# Reading a nanobody interface on the S1 domain of ribonuclease R

The target is the S1 motif domain of Escherichia coli ribonuclease R: GNVFKGVISSVTGFGFFVRLDDLFIDGLVHVSSLDNDYYRFDQVGQRLMGESSGQTYRLGDRVEVRVEAVNMDERKIDFSLI

The starting binder is a nanobody (VHH): DVQLVESGGGLVQAGGSLRLSCAASGFTFSKSIMYWGRQAPGKGREWVSFINSSGSGMAYASSVKGRFTISRDNAKNTLYLQMNNLKPEDTALYYCAKLDVKGYEVDISWGQGTQVTVSS

Predicted structure:
């Protein structure tokens, strides 16, 4: 299917980019798709931190994602976290 | 310069099948990520499918998954889209594209498109 393994390659205030192992492309997991918490960007730590859960997403983490769309307006590939 | 020429469109009854082809030239096809998109009348462009350079990895829009199959023949510089169980909502201009990934952004080089019309 559309589920891929990858590594977080960049973290920003609006989400994080994941580089896929198989496709050698980067796509965006937008923070709005992380509906389990409110996430704060820690620029020094290069991570998003969940205020309630303590969940973090940081540079170098391995994740699984689904390809949702090619976003033509933003010129990015949209992922969702599994 | 990048050239992408789509063919195989036409009029087909719902439930039918079509196979689209895209002849590519002006770039190294075997090193490029390739893409099918579509645009229905009065709607924005939407992605259909893309495929990595080797053909080993593919993704599909949820509306077409299980019905459409993207493939490529790197020896013939040709991209394909097999479309099965076609529905009237699949009616659109279908276009082939080359994705240029540059860091976190993608640039898209488009073909002119081939019309697919699915009658009920």
């Amino acid at each position: 299917g559309n589920v891929f393994k990858g590594v977080i390659s960049s973290v920003t205030g609006f989400g994080f980019f994941v580089r896929l192992d198989d496709l050698f492309i980067d796509g965006l997991v937008h923070v709005s798709s992380l509906d389990n918490d409110y996430y704060r960007f820690d620029q020094v730590g290069q991570r998003l931190m969940g205020e309630s859960s303590g969940q973090t997403y940081r540079l170098g983490d391995r994740v699984e994602v689904r390809v949702e769309a090619v976003n033509m307006d933003e010129r990015k590939i949209d992922f969702s976290l599994i | 310069d990048v050239q992408l020429v789509e063919s195989g469109g036409g009029l087909v009854q719902a439930g039918g099948s079509l196979r689209l082809s895209c002849a590519a030239s002006g770039f190294t096809f075997s090193k490029s990520i390739m893409y099918w998109g579509r645009q229905a009348p009065g709607k924005g462009r939407e992605w259909v499918s893309f495929i990595n350079s080797s053909g080993s990895g593919m993704a599909y829009a949820s509306s077409v998954k299980g019905r459409f199959t993207i493939s490529r023949d790197n020896a013939k510089n040709t991209l394909y889209l097999q479309m099965n169980n076609l529905k009237p909502e699949d009616t659109a201009l279908y276009y082939c594209a080359k994705l240029d990934v540059k860091g976190y952004e993608v640039d898209i080089s488009w073909g002119q498109g081939t019309q697919v019309t699915v009658s009920s």

The site is mostly β-strand. The binder's CDR1, CDR2 and framework cover a hydrophobic patch formed by target L23, I25, V67, V70 and M72, while CDR3 reaches target F17, R75 and I77.

Numbering runs sequentially along each chain, without an antibody scheme. All structures and rankings are computed, so every shift in binding is a prediction rather than a measurement. Each variant is built on the current lead, initially the starting design, and compared with it.

## S32T and D107G

Problem: In the binder, CDR1's S32 has no steady contact, and CDR3's D107 forms a salt bridge with target R75. What do S32T and D107G do?

Solution: The variant ranks far lower, and no reliable complex is predicted. Losing the charge and loosening the loop with glycine may be responsible, though S32T cannot be excluded.

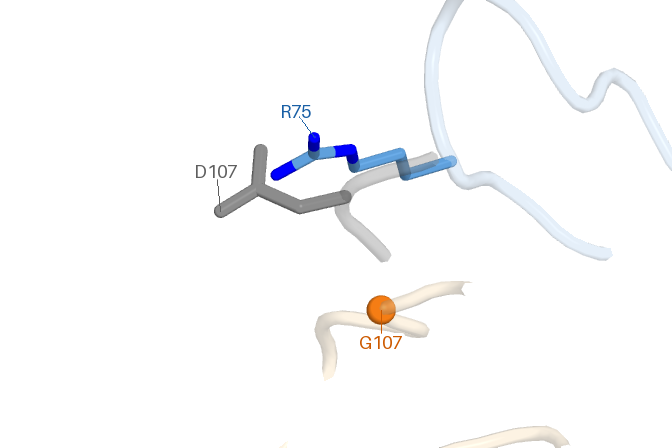
D107G beside target R75, with the old side chain gray, the new one orange and target residues blue. In every panel, a dashed line is a polar contact in that particular model; a bond that most other predictions lack is treated as absent in the text.

## E105D and V106A

Problem: In CDR3, E105 pairs with target R75, while V106 hydrogen-bonds to that residue, backbone to backbone, and touches target I77. How do the shorter E105D and V106A fare?

Solution: They rank far lower, leaving the binder's placement uncertain. Aspartate keeps the charge with less reach, and alanine offers less hydrophobic surface; either could matter.

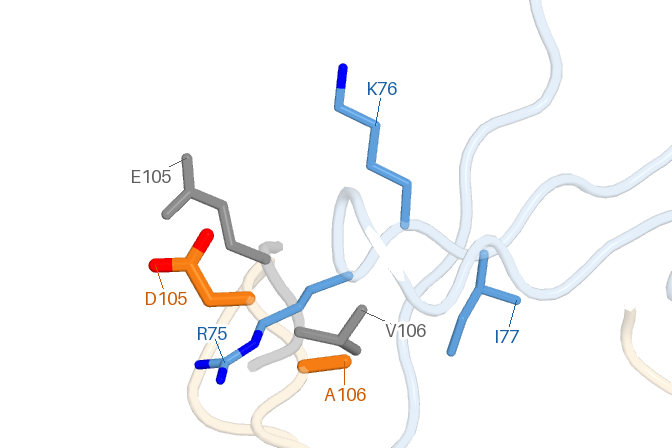
V106A and E105D with target R75, K76 and I77.

## Y35R and G57A

Problem: CDR1's Y35 rests on target V70, and CDR2's G57 grazes target L23. What follows from Y35R with G57A?

Solution: This pair ranks far lower. There is no dependable structure to inspect, but burying arginine's charge against a hydrophobic patch is a plausible cost.

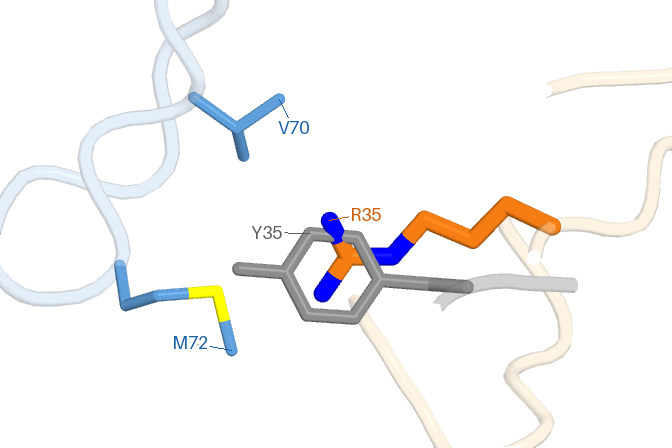
Y35R with target V70 and M72.

## Y104F

Problem: CDR3's Y104 lies against target S10, F17 and D26 and hydrogen-bonds to the backbone of target S9. Does removing its hydroxyl with Y104F matter?

Solution: The ranking is essentially unchanged, and the current lead keeps tyrosine. F104 retains the packing without the hydrogen bond, suggesting that this bond adds little.

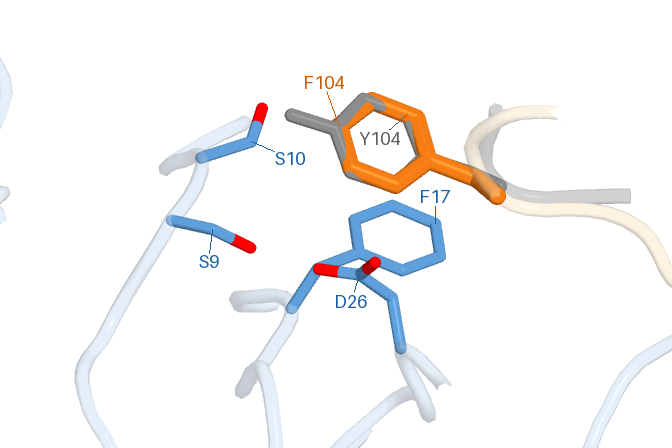
Y104F with target S9, S10, F17 and D26.

## G57R and V101E

Problem: G57 in CDR2 and V101 in CDR3 only brush target L23 and I25, respectively. What happens when G57R and V101E add charges?

Solution: The variant ranks higher and becomes the current lead. R57 forms a salt bridge with target D22, lies on F4 and hydrogen-bonds to the V3 backbone. E101 pairs with target R19, contacts I25 and D26, and bonds to the D26 backbone despite their like charges. Binder I33 gains target L23, while binder F50 loses I25. Longer side chains probably help by reaching new partners, but neither change can be credited alone.

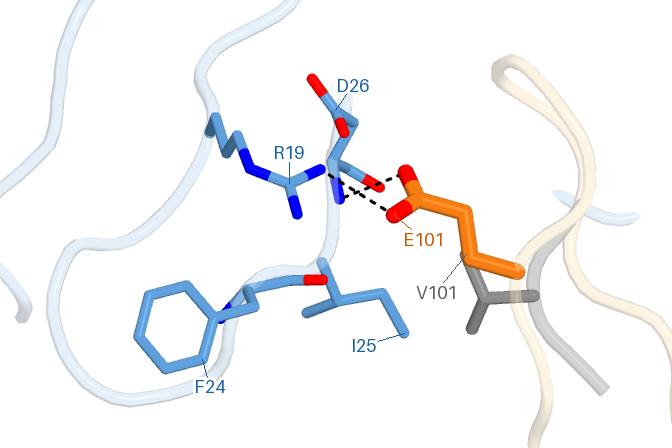
V101E with target R19, F24, I25 and D26.

## I33F and N52R

Problem: CDR1's I33 touches target L23 and I25, and CDR2's N52 also meets L23. How do the larger I33F and N52R compare?

Solution: Together they rank far lower, with no trustworthy binding arrangement. The added bulk may crowd the target loop around L23.

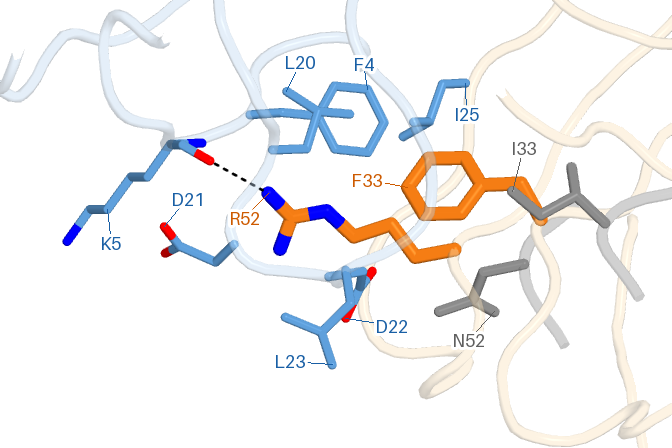
I33F and N52R near target F4, D22, L23 and I25.

## E101L and Y104N

Problem: In CDR3, E101 engages target R19, I25 and D26, and Y104 engages target S9, S10, F17 and D26. Where do E101L and Y104N rank?

Solution: Far lower, and the complex cannot be placed with confidence. Since Y104F is tolerated, losing the ring probably matters more than losing the hydroxyl. E101's missing charge may contribute too.

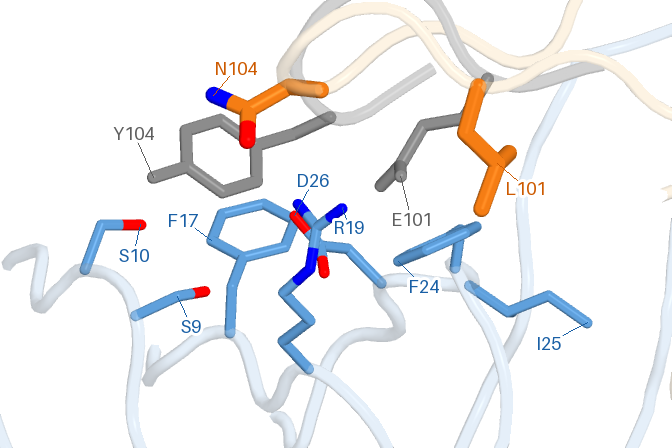
E101L and Y104N near target F17, R19, I25 and D26.

## Y35F and G103L

Problem: CDR1's Y35 now contacts target V70 and M72, while CDR3's G103 has no regular partner. What comes of Y35F with G103L?

Solution: The pair ranks higher, and both changes enter the current lead. F35 keeps only target M72, where binder R45 replaces I108 as a partner, and L103 makes no steady contact. These contacts do not explain the gain. Easier burial without the hydroxyl, or a less flexible CDR3, might.

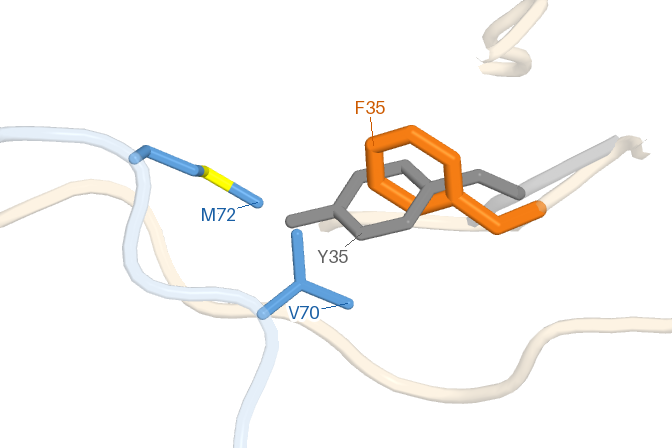
Y35F with target V70 and M72.

## E101L and E105T

Problem: E101 sits against target I25 and the like-charged D26, and E105 pairs with target R75. What if E101L and E105T neutralize both CDR3 acids?

Solution: The result ranks lower. L101 keeps only target I25, and T105 scarcely reaches target R75 and K76. Binder Y104 loses its bond to target S9, and binder R45 leaves M72. The lost salt bridge may outweigh any relief from repulsion.

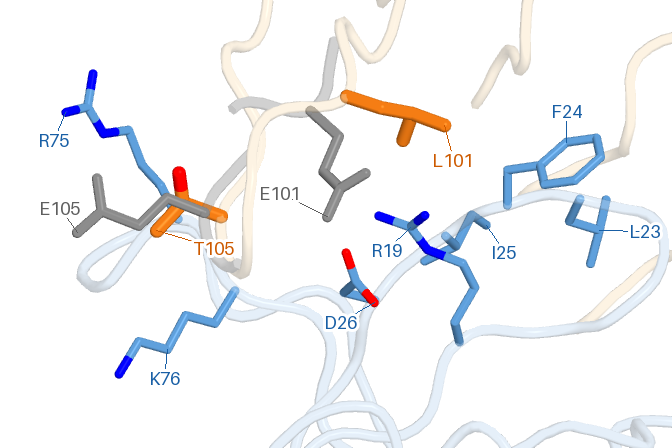
E101L and E105T near target I25, D26, R75 and K76.

## I33Y

Problem: CDR1's I33 nestles against target L23 and I25. What does the ring of I33Y bring?

Solution: It ranks lower. Y33 contacts target F4, L20, D22 and L23, with hydrogen bonds to D22 and the D21 backbone. However, it leaves target I25, and binder F50, N52 and Y60 lose target V70, L23 and N2, respectively. The ring seems to win contacts at its neighbours' expense.

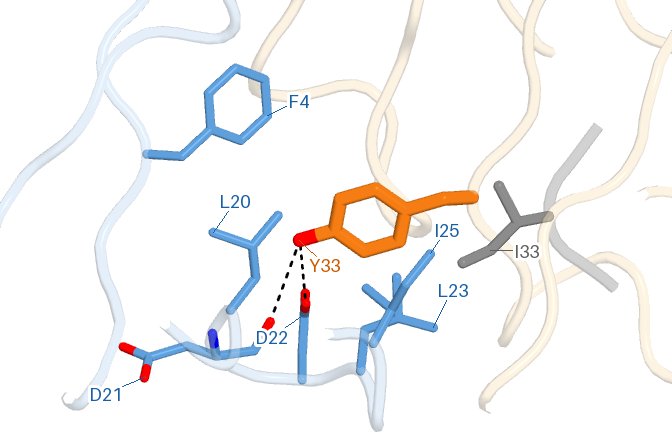
I33Y near target F4, L20, D21, D22 and L23.

## F50Y and R57G

Problem: In CDR2, F50 covers target L23, V67 and V70, while R57 holds target V3, F4 and D22. How does F50Y with R57G do?

Solution: The variant ranks far lower and has no convincing predicted fit. Glycine removes R57's reach, and tyrosine may push a hydroxyl into nonpolar surroundings. The two effects cannot be separated here.

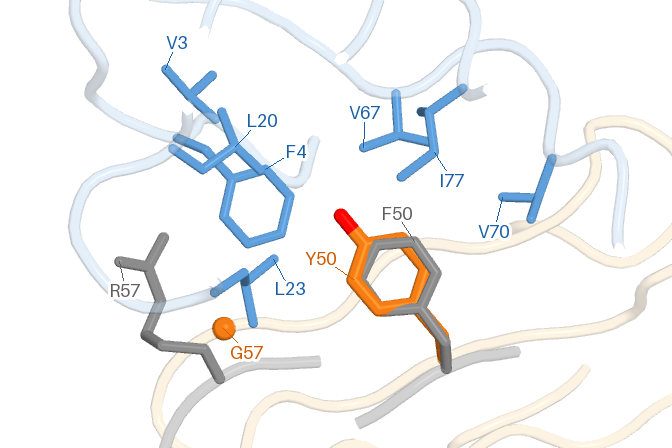
F50Y and R57G near target V3, F4, V67 and V70.

## I33S and L99W

Problem: CDR1's I33 touches target L23 and I25, and CDR3's L99 shares I25. What happens when I33S shrinks one and L99W enlarges the other?

Solution: The exchange ranks lower. S33 hardly meets target I25, while W99 contacts target I25 and I77 and bonds to the F24 backbone. Binder F35 and W47 find new partners, but F50 loses target V67 and V70. Disturbed central packing may be the cost.

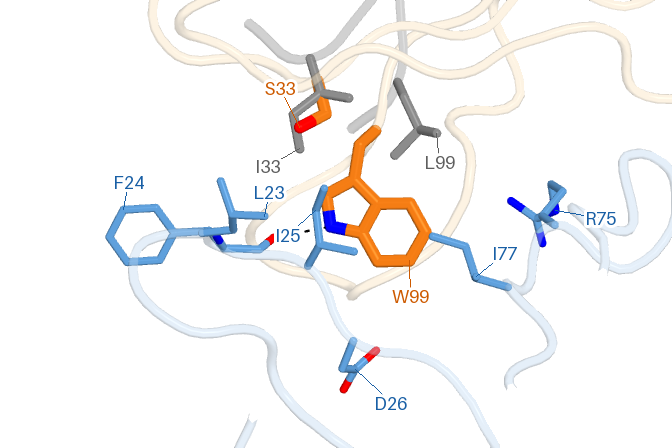
L99W and I33S near target L23, F24, I25 and I77.

## F35L and F50W

Problem: CDR1's F35 meets target M72, and CDR2's F50 spans target L23, V67 and V70. What is the effect of F35L with F50W?

Solution: The design ranks far lower. L35 touches target V70 and M72, while W50 contacts target F4 and L23 and leaves both valines. Binder E101 also loses its packing with target D26. Tryptophan may be too large for phenylalanine's seat, though F35L could share the blame.

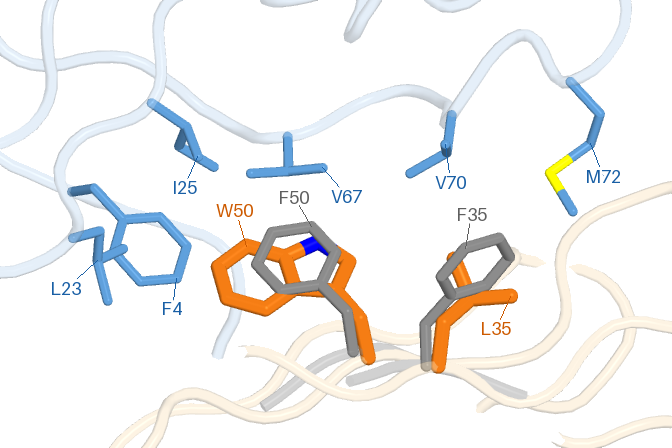
F50W and F35L near target F4, L23, V67, V70 and M72.

## R57V and Y104T

Problem: CDR2's R57 reaches target V3, F4 and D22, and CDR3's Y104 meets target S9, S10, F17 and D26. How do the β-branched R57V and Y104T compare?

Solution: They rank far lower, without a credible pose. Both side chains are probably too short to reproduce the original contacts.

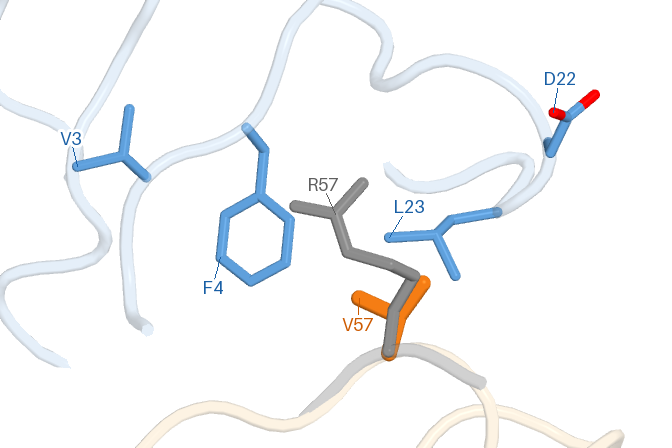
R57V with target V3, F4, D22 and L23.

## R57W

Problem: CDR2's R57 combines packing on target F4 with a bond to the V3 backbone and a salt bridge to D22. What does R57W do alone?

Solution: This single change ranks far lower, and the docking becomes uncertain. Bulk is apparently insufficient here, which points to arginine's charge, flexibility or hydrogen bonding.

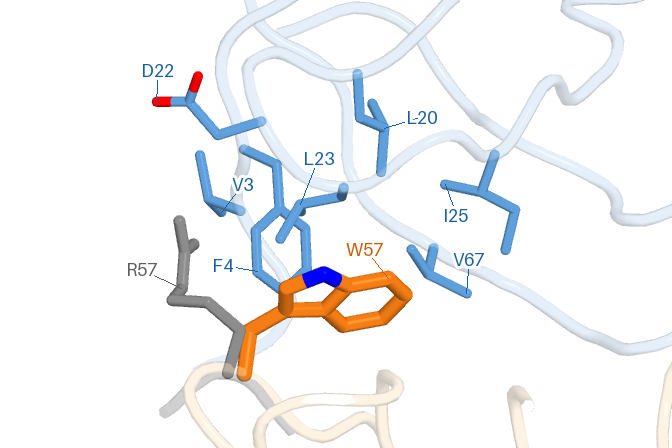
R57W near target V3, F4, D22 and L23.

## E101M and V106W

Problem: In CDR3, E101 adjoins target I25 and D26, and V106 lies against target R75 and I77. Where do E101M and V106W place the design?

Solution: It ranks lower. M101 touches target F24 instead, and W106 keeps valine's partners without adding any. Binder Y104 loses its bond to target S9, among other shifts. The large ring may displace CDR3, or the glutamate may be missed.

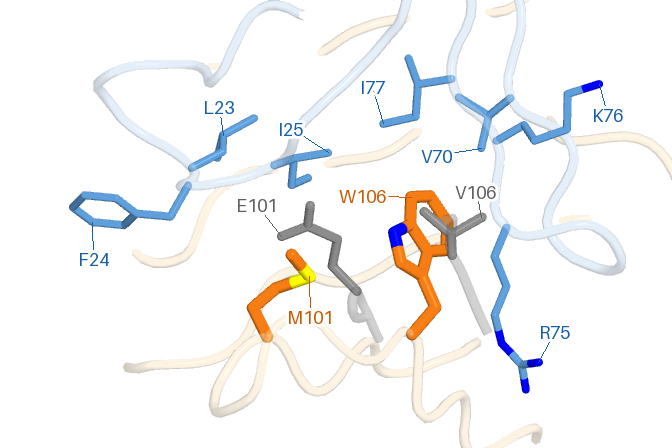
V106W and E101M near target F24, I25, R75 and I77.

## V106L

Problem: CDR3's V106 shares a backbone hydrogen bond with target R75 and packs against R75 and I77. What does the extra carbon of V106L do?

Solution: The variant ranks far higher and becomes the current lead. L106 keeps those interactions and adds target I25 and K76. Binder F35 regains target V70, although binder R45 and W47 lose target M72 and E68, respectively. Leucine likely fills space that valine leaves open, without tryptophan's bulk.

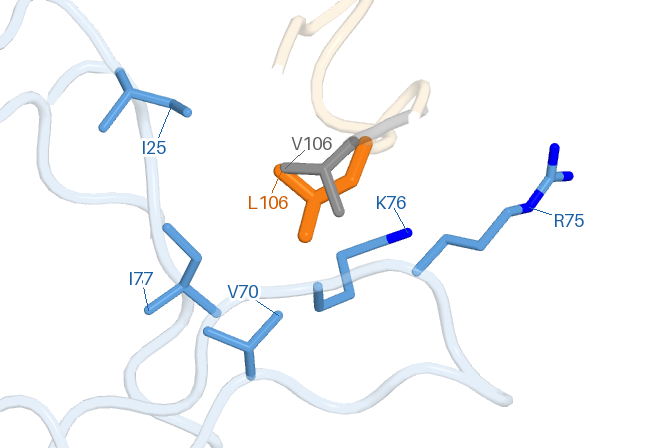
V106L with target I25, V70, R75, K76 and I77.

## I33W

Problem: CDR1's I33 still rests on target L23 and I25. How does I33W fare in this setting?

Solution: It ranks far lower. W33 reaches target F4, L20, D22 and L23 but gives up I25. Binder F35, N52 and E101 lose packing on target V70, L23 and I25, respectively. Gains elsewhere, including a salt bridge from binder R45 to target D73, do not compensate. As with tyrosine, the ring appears to shift the surrounding interface.

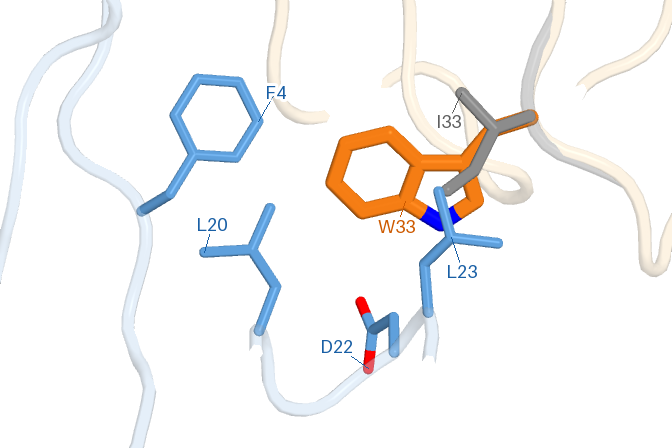
I33W with target F4, L20, D22 and L23, the old binder overlaid on the new pose.

## F50V

Problem: CDR2's F50 now contacts target V67, V70 and I77. What results from the smaller but still hydrophobic F50V?

Solution: The variant ranks far lower. V50 only skims target V70, and binder L99 loses target I25, despite added contacts for binder R45, W47 and R57. Valine probably leaves a hollow in the interface.

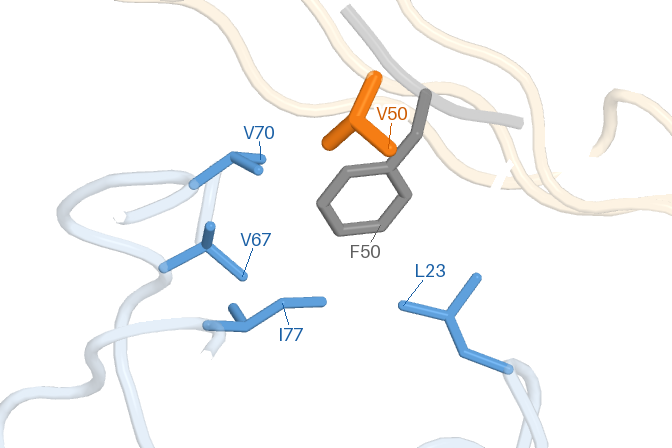
F50V with target L23, V67, V70 and I77.

## The resulting design and what the target favors

The best design carries Y35F, G57R, V101E, G103L and V106L, and ranks far higher than the start, with a confidently predicted interface.

Its sequence is: DVQLVESGGGLVQAGGSLRLSCAASGFTFSKSIMFWGRQAPGKGREWVSFINSSGSRMAYASSVKGRFTISRDNAKNTLYLQMNNLKPEDTALYYCAKLDEKLYELDISWGQGTQVTVSS

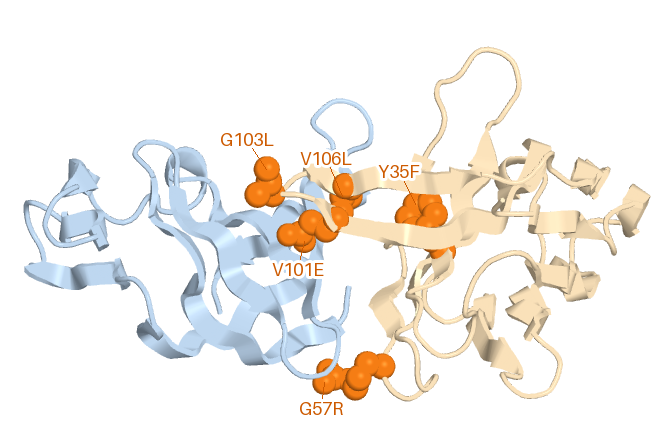
The final complex, with the target pale blue, the binder pale orange and side chains that differ from the start as orange spheres.

The predictions favor a closely fitted hydrophobic centre, with binder F35, W47, F50 and W110 covering target V67, V70, M72 and I77. Size matters: among the residues tried, binder position 50 does best with phenylalanine, 33 with isoleucine against target L23 and I25, and 106 with leucine spanning target I25 and I77. V106L is the only gain isolated to one change.

Around that centre, they favor arginine at binder position 57, near target V3, F4 and D22, and an aromatic ring at 104, against target F17. Acids at binder 101, 105 and 107 also appear preferred, with E105 pairing with target R75, although this evidence comes from paired changes. Binder L103 has no clear interface role.

The predictions argue against aromatic rings at binder position 33, tryptophan at 57 and valine at 50, and more tentatively against arginine at 35 or tryptophan at 50, 99 or 106. On this target, new contacts seem to help predicted binding most when the central packing stays largely in place.